# Shaping a nanobody against an actinomycete esterase

The target, an esterase from Actinomycetes: MVLIHGNAGASVEGIWFPYLRRELEALGAEVVAETFPDPIKGRMRYWLPYLTDVIRPDERTVVVGHSSGALAAFRYAERAPLLGTFAVAGHHTDCGFELERRSGFFDEPWDWAAIRANQRFIEQFHSKDDPWVPFEVAEELHALTGSTFTALDGMGHFGSYDQRMDTFPELLAALRRRLAAPGPAAPTPPGEAP

The starting nanobody, numbered sequentially along the chain: DVQLVESGGGSVQAGGSLRLSCAASGRTSDIALMAWFRQAPGKEREFVVAILLKRGYTSYADSVKGRFTISVDNAKDTVYLQMNSLKPEDTAVYYCAASLGMSIDSGFFDYWGLGTQVTVSS

The two are predicted to dock like this:
């Protein structure tokens, strides 16, 4: 399990990330939650190599990316396998923001076929009232990725300066379903009796 | 590489008005969000108001809704806080803050001004 925060000085100590790490570790999941280099600007030339060279997710890894964290997950999935990605308030355009435009994440076309082929699932959470990432961007991302899409309302950007969000039970529930059991370890092989 | 300078603080009687300014300089085109925070003596710094520059989206703390209005002059890279119906409880140092991106945790802004004092006497 790899948690990827957003840009603008965010970290894995903010919003619902400590909650998610605590709950997943209590279920026995191995959680990698590290603050990325270049955390204010969140540029691809620092974030993608951190994934490929330091964290090194693989086909058994679920990634949870918030905002720019979802960009990093998708750029990684173009190049290497994952088990799946949870994109929380994710986007694939710069949404009209200069920091996003200059980040490098949008300098090349997206290879959605590779992104889909390199993982078993893509799950997407978006709130209709997100003031940063318009809902129509999320709908387009859903169509491009074939994601399992959870549309909510009243949650904004899922935690921000004006709307504290310390827990995220809907996301935890979806993660539990993808991790196959409430238990901590490997799943029981099919056909085994207790 | 962004500097923020507040001005317009001062003393006023309860019920009065003040207008604060925050002038941004440096790489101002990169700023996505500008905000005001305040800190009274012996208290934690608290959120007052923010504006998402590209969207015009504003958000206000409940304690100031209907009394305070944020506005922006993009030509001058300046944000204003019009404070009306001031109360003694509004007495604090007011700080301008700016963020470059979307994923701001509460209380985590990239750039801060030095603050301007607002004093409201009864």
């Amino acid at each position: 399990m790899v948690l990827i925060h957003g840009n603008a000085g965010a970290s894995v100590e903010g919003i619902w990330f400590p909650y998610l790490r605590r709950e997943l570790e209590a279920l026995g999941a191995e959680v990698v939650a590290e603050t990325f280099p270049d955390p204010i600007k969140g540029r691809m030339r620092y974030w993608l190599p951190y994934l490929t060279d330091v964290i090194r997710p693989d086909e058994r890894t679920v990634v949870v990316g918030h905002s720019s964290g979802a960009l990093a997950a998708f750029r990684y999935a173009e190049r290497a396998p994952l088990l799946g990605t949870f994109a929380v308030a994710g986007h694939h355009t710069d949404c009209g923001f200069e920091l996003e435009r200059r980040s490098g994440f949008f300098d090349e076309p997206w290879d959605w076929a590779a992104i889909r082929a390199n993982q078993r699932f893509i799950e997407q959470f978006h709130s209709k009232d997100d003031p940063w990432v318009p809902f129509e961007v999320a709908e387009e991302l859903h169509a491009l990725t074939g994601s399992t899409f959870t549309a909510l309302d009243g949650m904004g950007h899922f935690g921000s300066y004006d709307q504290r969000m310390d827990t995220f039970p809907e996301l935890l529930a979806a993660l539990r379903r993808r991790l196959a059991a409430p238990g901590p370890a490997a799943p029981t092989p099919p056909g085994e009796a207790p | 590489d962004v500097q923020l300078v507040e001005s317009g603080g001062g003393s006023v009687q309860a019920g009065g008005s003040l207008r604060l300014s925050c002038a941004a300089s440096g790489r101002t085109s990169d700023i996505a969000l500008m905000a005001w925070f305040r800190q009274a003596p012996g208290k934690e710094r608290e959120f007052v108001v923010a504006i998402l520059l590209k969207r015009g989206y504003t958000s206000y703390a409940d304690s100031v809704k209907g009394r305070f209005t944020i506005s922006v002059d993009n030509a001058k890279d300046t944000v204003y806080l019009q404070m009306n119906s001031l109360k003694p409880e509004d007495t604090a140092v007011y700080y301008c803050a700016a963020s470059l991106g979307m994923s701001i945790d509460s209380g985590f802004f990239d750039y801060w001004g030095l603050g301007t004092q607002v004093t409201v006497s009864s």

Nothing here is measured: the structures are predicted, and every effect on binding reflects a model's judgment of the interface.

## Step 1: L52->I, M102->P, I104->L

What happens when the binder takes an isoleucine in CDR2 and a proline and leucine in CDR3?

Result: Predicted affinity rises, and this variant becomes the template. I52 covers target F97, P131 and W132, as leucine did. P102 gives up methionine's broad contacts and backbone hydrogen bond to target N7, keeping W132 and H157. L104 turns toward target A10, I15 and H66, while binder S103 takes over the backbone bond to target Y161. Proline may compensate for the lost contacts by stiffening the loop.

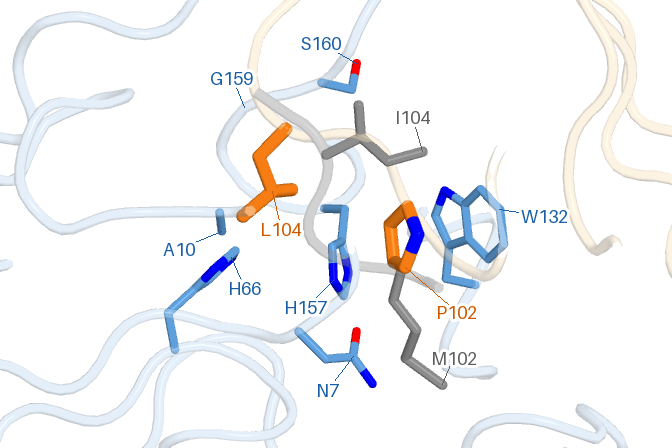
M102->P and I104->L beside target N7, A10, H66, W132 and H157, with old side chains gray, new ones orange and target residues blue. Dashes in these pictures mark polar contacts in a single prediction; only those that persist from model to model count as bonds in the text.

## Step 2: A32->V, K54->M, L104->S

How does the binder respond to one change in each CDR?

Result: The changes are predicted to destabilize the complex severely, and no reliable pose emerges. In the template, A32 and K54 both touch target F97. Valine may crowd that spot, methionine removes a charge, and serine takes away most of L104's nonpolar surface; any could contribute.

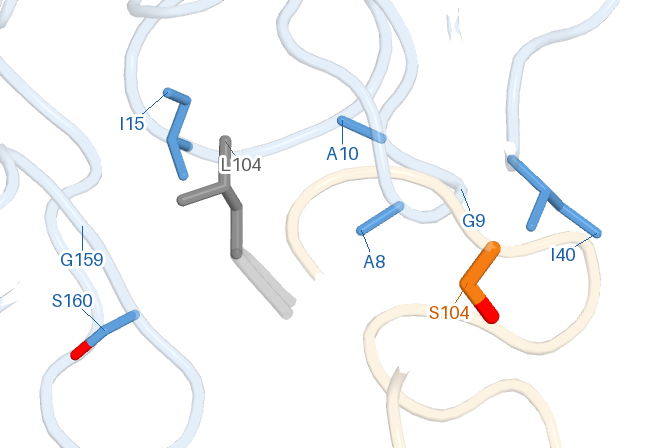
L104->S near target A10 and I15, with the variant laid onto the template's pose.

## Step 3: Y57->F, L100->S

What follows from removing a hydroxyl in CDR2 and adding one in CDR3?

Result: The pair is strongly disfavored by the calculation, which cannot place the binder with confidence. Y57 rests on target P131 and L100 on target L99. Phenylalanine keeps the ring, whereas serine would offer L99 little, but the effects cannot be separated.

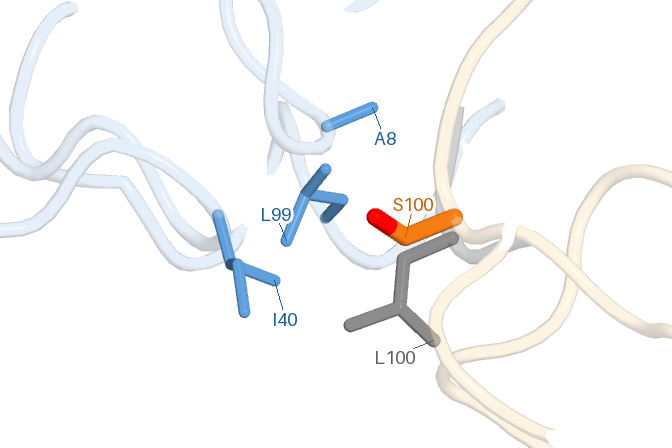
L100->S near target I40 and L99, with the variant overlaid on the template's pose.

## Step 4: S59->Y, L100->Y, P102->R

What do two tyrosines and an arginine do in CDR2 and CDR3?

Result: Predicted affinity falls steeply, and the binding mode becomes uncertain. The template's small S59 hydrogen-bonds to target D162, and its compact P102 sits against target W132 and H157. All the replacements are larger, so crowding is plausible.

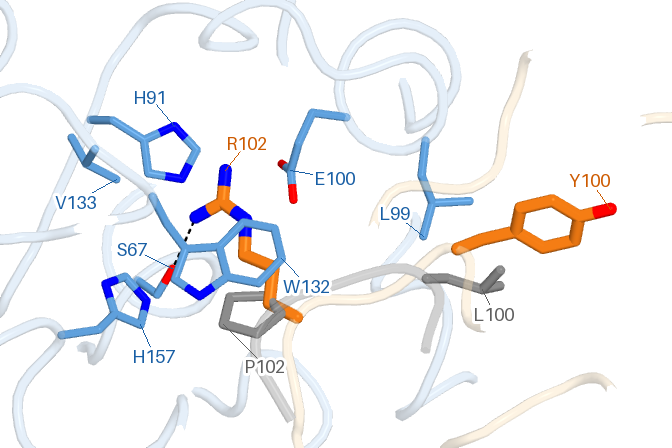
P102->R and L100->Y among target H91, L99, W132 and H157.

## Step 5: D30->E, I52->L, S103->N

How does a conservative change in each CDR fare?

Result: The variant is inferior by the score. E30 keeps the salt bridge to target R102 and now touches target E98, L52 covers the same patch as isoleucine, and N103 preserves the backbone bond to target Y161. Such similar contacts do not explain the decline.

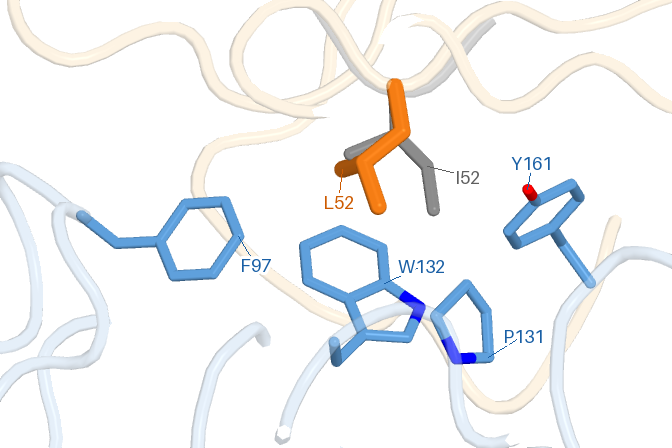
I52->L beside target F97, P131, W132 and Y161.

## Step 6: L33->A, L100->F, S106->E

What if CDR1 gets a smaller side chain while CDR3 gains a ring and a charge?

Result: This set is predicted to be very damaging and yields no trustworthy pose. L33 spans target W132 and Y161, which alanine is probably too short to do. F100 also adds bulk by target L99, and E106 puts a charge where serine only grazed target Y161.

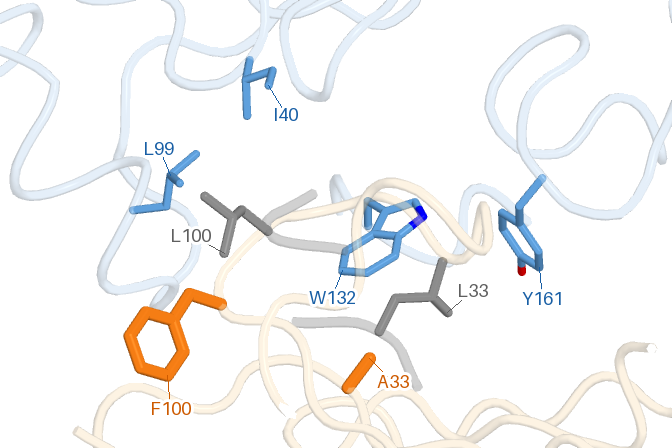
L33->A and L100->F near target L99, W132 and Y161.

## Step 7: D30->N, L33->I, S103->A

What comes of an amide and an isoleucine in CDR1, with an alanine in CDR3?

Result: Predicted affinity falls. Neutral N30 loses the salt bridge to target R102. I33 still meets target W132 and Y161, and A103 keeps the backbone bond, which needs no particular side chain. Elsewhere, binder R55 loses its hydrogen bond to target P131, and L104 leaves target H66. These losses may add up.

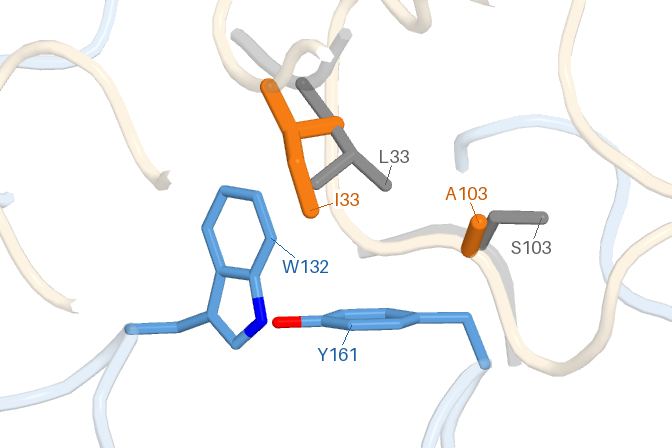
L33->I and S103->A beside target W132 and Y161.

## Step 8: K54->D, S59->N, P102->T

How does a charge reversal in CDR2 combine with two polar replacements?

Result: The calculation heavily disfavors them and settles on no clear pose. Aspartate lacks the long carbon chain that K54 lays on target F97. Asparagine may miss S59's hydrogen bond to target D162, and threonine removes proline's backbone constraint.

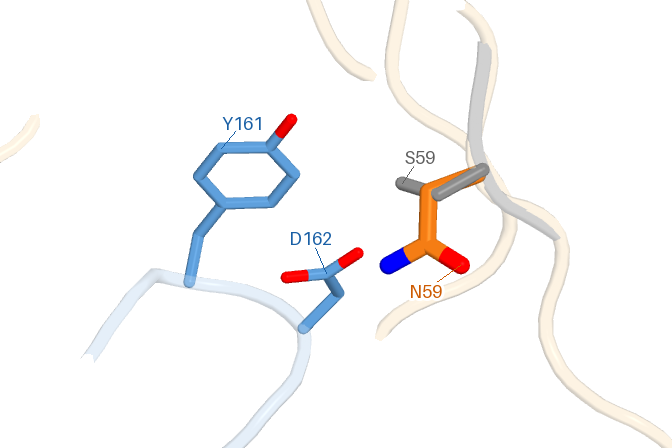
S59->N near target Y161 and D162, with the variant superimposed on the template's pose.

## Step 9: A50->I, R55->K, S106->H

What happens when two small residues grow and CDR2 trades arginine for lysine?

Result: The variant is far inferior by the score, with no dependable pose. R55 hydrogen-bonds to the backbone of target C95, P131 and W132, a network that lysine's single amino group probably cannot reproduce. I50 and H106 may also crowd target Y161.

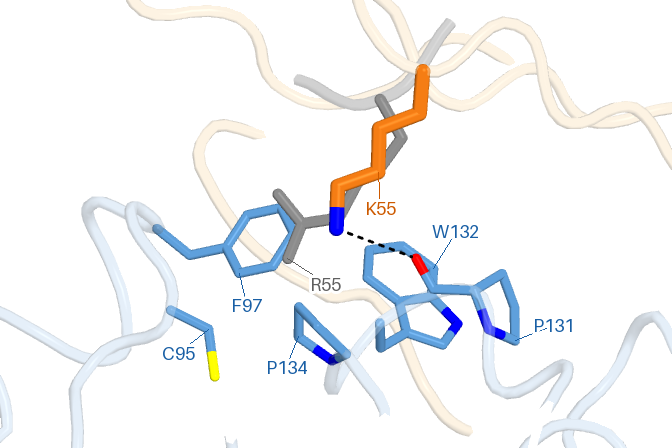
R55->K beside target C95, F97, P131, W132 and P134.

## Step 10: R55->F, P102->R, L104->I

What is the effect of a ring in CDR2, with arginine and isoleucine in CDR3?

Result: Predicted affinity drops sharply, and the binder's placement is unresolved. Phenylalanine's side chain cannot donate R55's hydrogen bonds, and arginine at binder position 102 brings bulk and charge toward target W132. I104 merely restores the starting residue, so the other changes seem likelier causes.

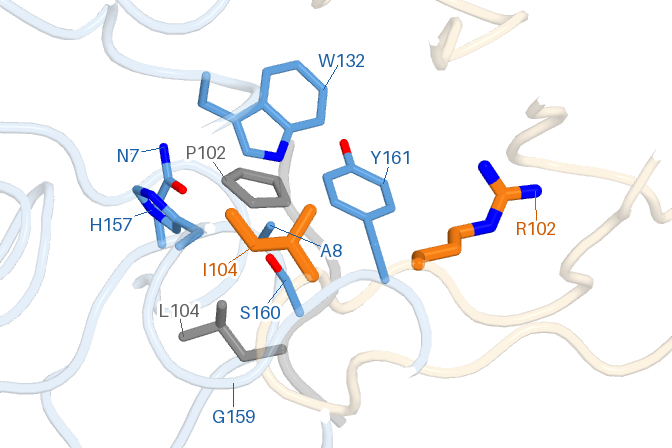
L104->I and P102->R near target W132, H157 and Y161.

## Step 11: Y57->H, L100->P

What do a histidine in CDR2 and another proline in CDR3 bring?

Result: The pair is predicted to stabilize the complex and enters the template. H57 stays on target P131 and adds a hydrogen bond to target D162, while P100 only brushes target L99. Binder I52 and L104 now reach target Y161 as F47 and A50 leave it, and P102 gains target A8. The benefit may come from this resettling as well as the new bond.

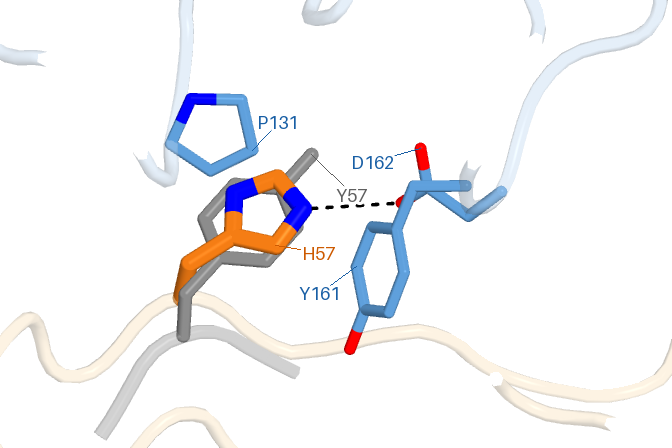
Y57->H beside target P131, Y161 and D162.

## Step 12: D30->S, P100->E, F108->L

What if CDR1 gives up an acid while CDR3 gains one and sheds a ring?

Result: The combination is predicted to be advantageous and becomes the template. D30 paired with target R102 but lay near the like charge of target E98. Now binder E100 supplies the bridge to R102, S30's backbone hydrogen-bonds to E98, and binder R27 forms a salt bridge with E98. L108 keeps target I40 but releases A8 and G9. Better matching of charges is a likely explanation.

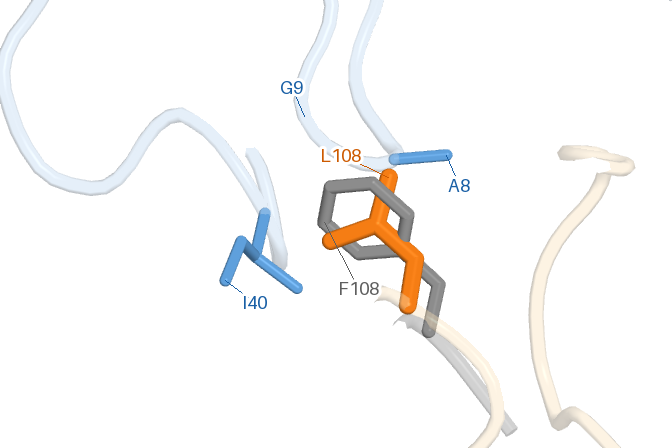
F108->L near target A8, G9 and I40.

## Step 13: R27->K, L33->R, L108->Y

How do lysine and arginine in CDR1 work with a tyrosine in CDR3?

Result: They are predicted to destabilize the complex greatly. K27 loses the bridge to target E98 yet stays near the positive target R102. R33 trades target Y161 for a salt bridge with D162, and Y108 only skims target I40 and A8. The new charge pair apparently cannot offset the losses.

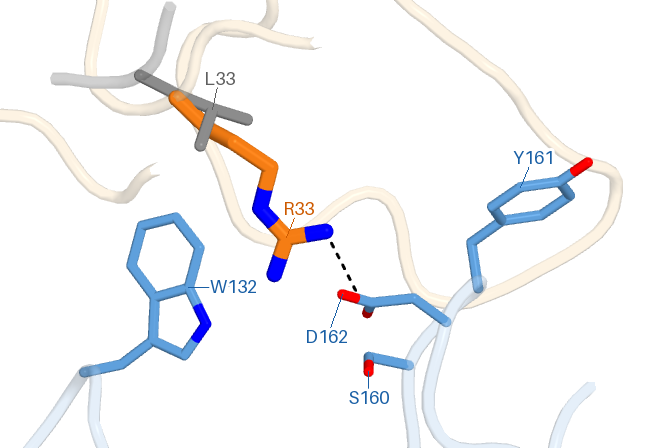
L33->R beside target W132, Y161 and D162.

## Step 14: T58->R, P102->V, L108->I

What follows from an arginine in CDR2 and two beta-branched residues in CDR3?

Result: Predicted affinity falls a long way. Position 58 has no lasting target contact before or after. V102 keeps target W132 but exchanges A8 for H157, and I108 slips from target I40 to G9. Binder I52 and L104 lose target Y161 as F47 and A50 return to it, suggesting that the resettling in step 11 is undone.

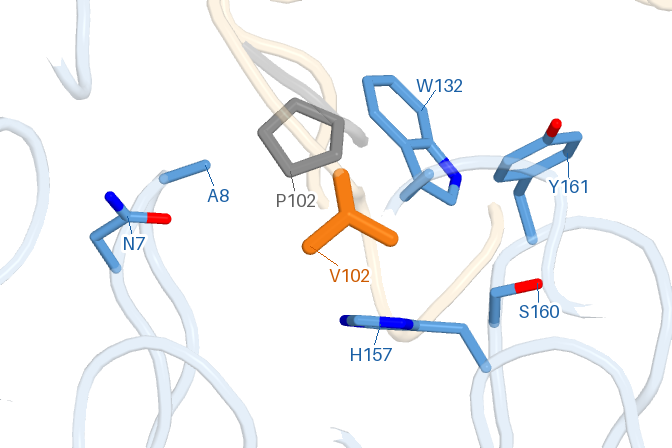
P102->V near target A8, W132, H157 and Y161.

## Step 15: S59->N, G101->F, L104->M

What happens when CDR2 takes an asparagine and CDR3 a phenylalanine and methionine?

Result: The variant is much inferior by the score. F101 gains packing against target I40 and L99, but N59 loses the hydrogen bond to target D162, and M104 holds target Y161 without D162. Binder R27's bridge to target E98 also disappears. The added nonpolar contact seems a poor exchange for these polar links.

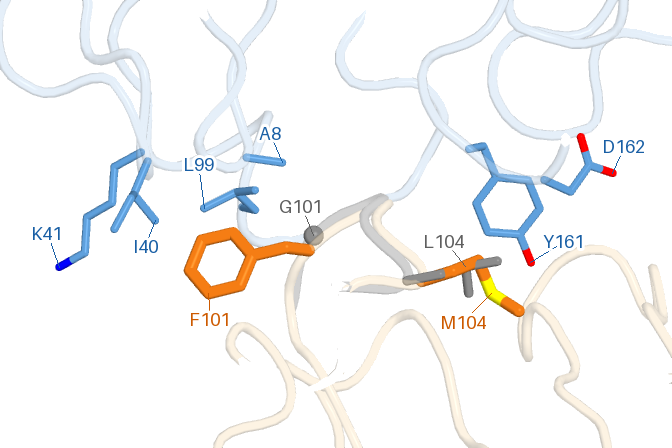
G101->F and L104->M near target I40, L99, Y161 and D162.

## Step 16: R27->H, E100->L, P102->V

What comes of replacing two charged residues and the proline in CDR3?

Result: The calculation strongly disfavors this set. H27 loses the salt bridge to target E98, and L100 swaps the bridge to target R102 for contact with L99. The shifts around target Y161 from step 14 recur, which points to their shared V102, although the lost charge pairs probably matter too.

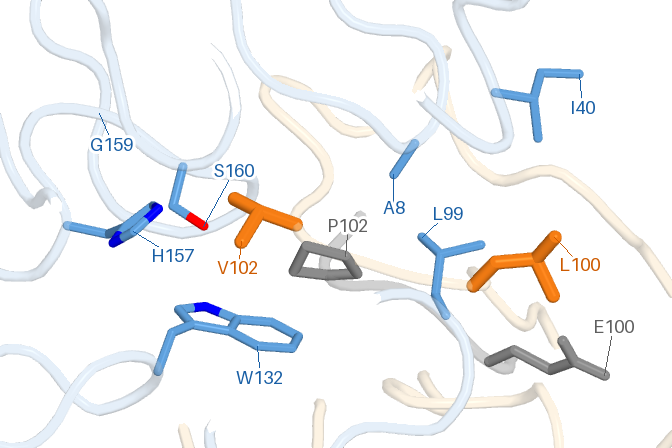
P102->V and E100->L near target A8, L99, W132 and H157.

## Step 17: L33->V, I52->M, E100->V

How does a nonpolar replacement in each CDR fare?

Result: These changes are predicted to be highly damaging. The shorter V33 keeps target Y161 but loses W132, and V100 cannot form the bridge to target R102. M52 retains isoleucine's partners, while binder K54 leaves target F97. Thinner aromatic packing and the missing charge pair may both contribute.

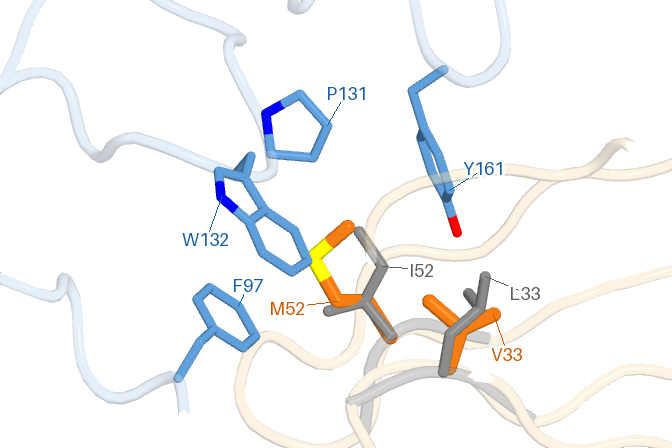
I52->M and L33->V beside target F97, P131, W132 and Y161.

## Step 18: I52->V, R55->P, P102->G

What if three side chains in CDR2 and CDR3 become smaller?

Result: Predicted affinity plunges, and no convincing pose remains. Valine has less reach across target F97, P131, W132 and Y161, proline cannot supply R55's hydrogen bonds, and glycine likely loosens CDR3. The template stays as it is.

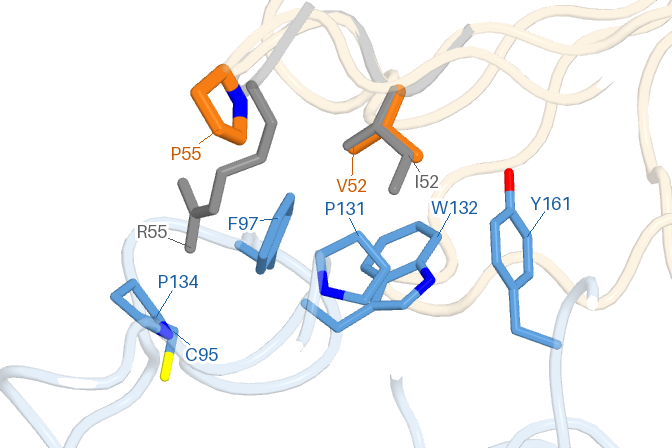
R55->P and I52->V near target C95, F97, P131 and W132, with the variant laid onto the template's pose.

## What this target wants from a binder

The best design is the template from step 12, which also carries the changes from steps 1 and 11. It is far superior to the start by the score, and its predicted interface is confident.

Its sequence: DVQLVESGGGSVQAGGSLRLSCAASGRTSSIALMAWFRQAPGKEREFVVAIILKRGHTSYADSVKGRFTISVDNAKDTVYLQMNSLKPEDTAVYYCAASEGPSLDSGLFDYWGLGTQVTVSS

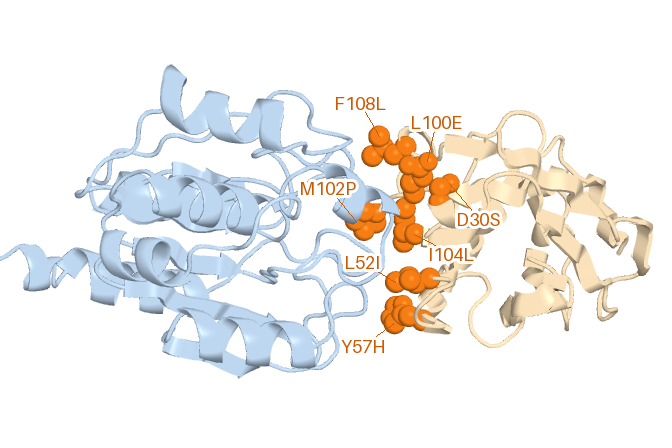
The final complex, with the target pale blue, the binder pale orange and side chains that differ from the start as orange spheres.

Because every step combines changes, individual preferences are inferences. The predictions favor a close nonpolar fit around target F97, W132 and Y161, supplied by the binder's small A32, aliphatic L33, I52 and L104, and the carbon chain of K54. In CDR3 they favor rigid P102 against target A8 and W132, and L108 against target I40.

Among polar contacts, they favor binder R55 bonding to the backbone of target C95, P131 and W132, and a small S59 bonding to target D162. Binder H57 rests on target P131, though its own bond to D162 does not persist in the final model. At the target's charged helix, binder R27 pairs with E98 and binder E100 with R102, alongside a neutral S30.

The predictions argue against replacing binder R55, P102 or S59, shortening or charging L33, and removing either salt bridge. Extra bulk or a new contact is not expected to help when it costs these interactions.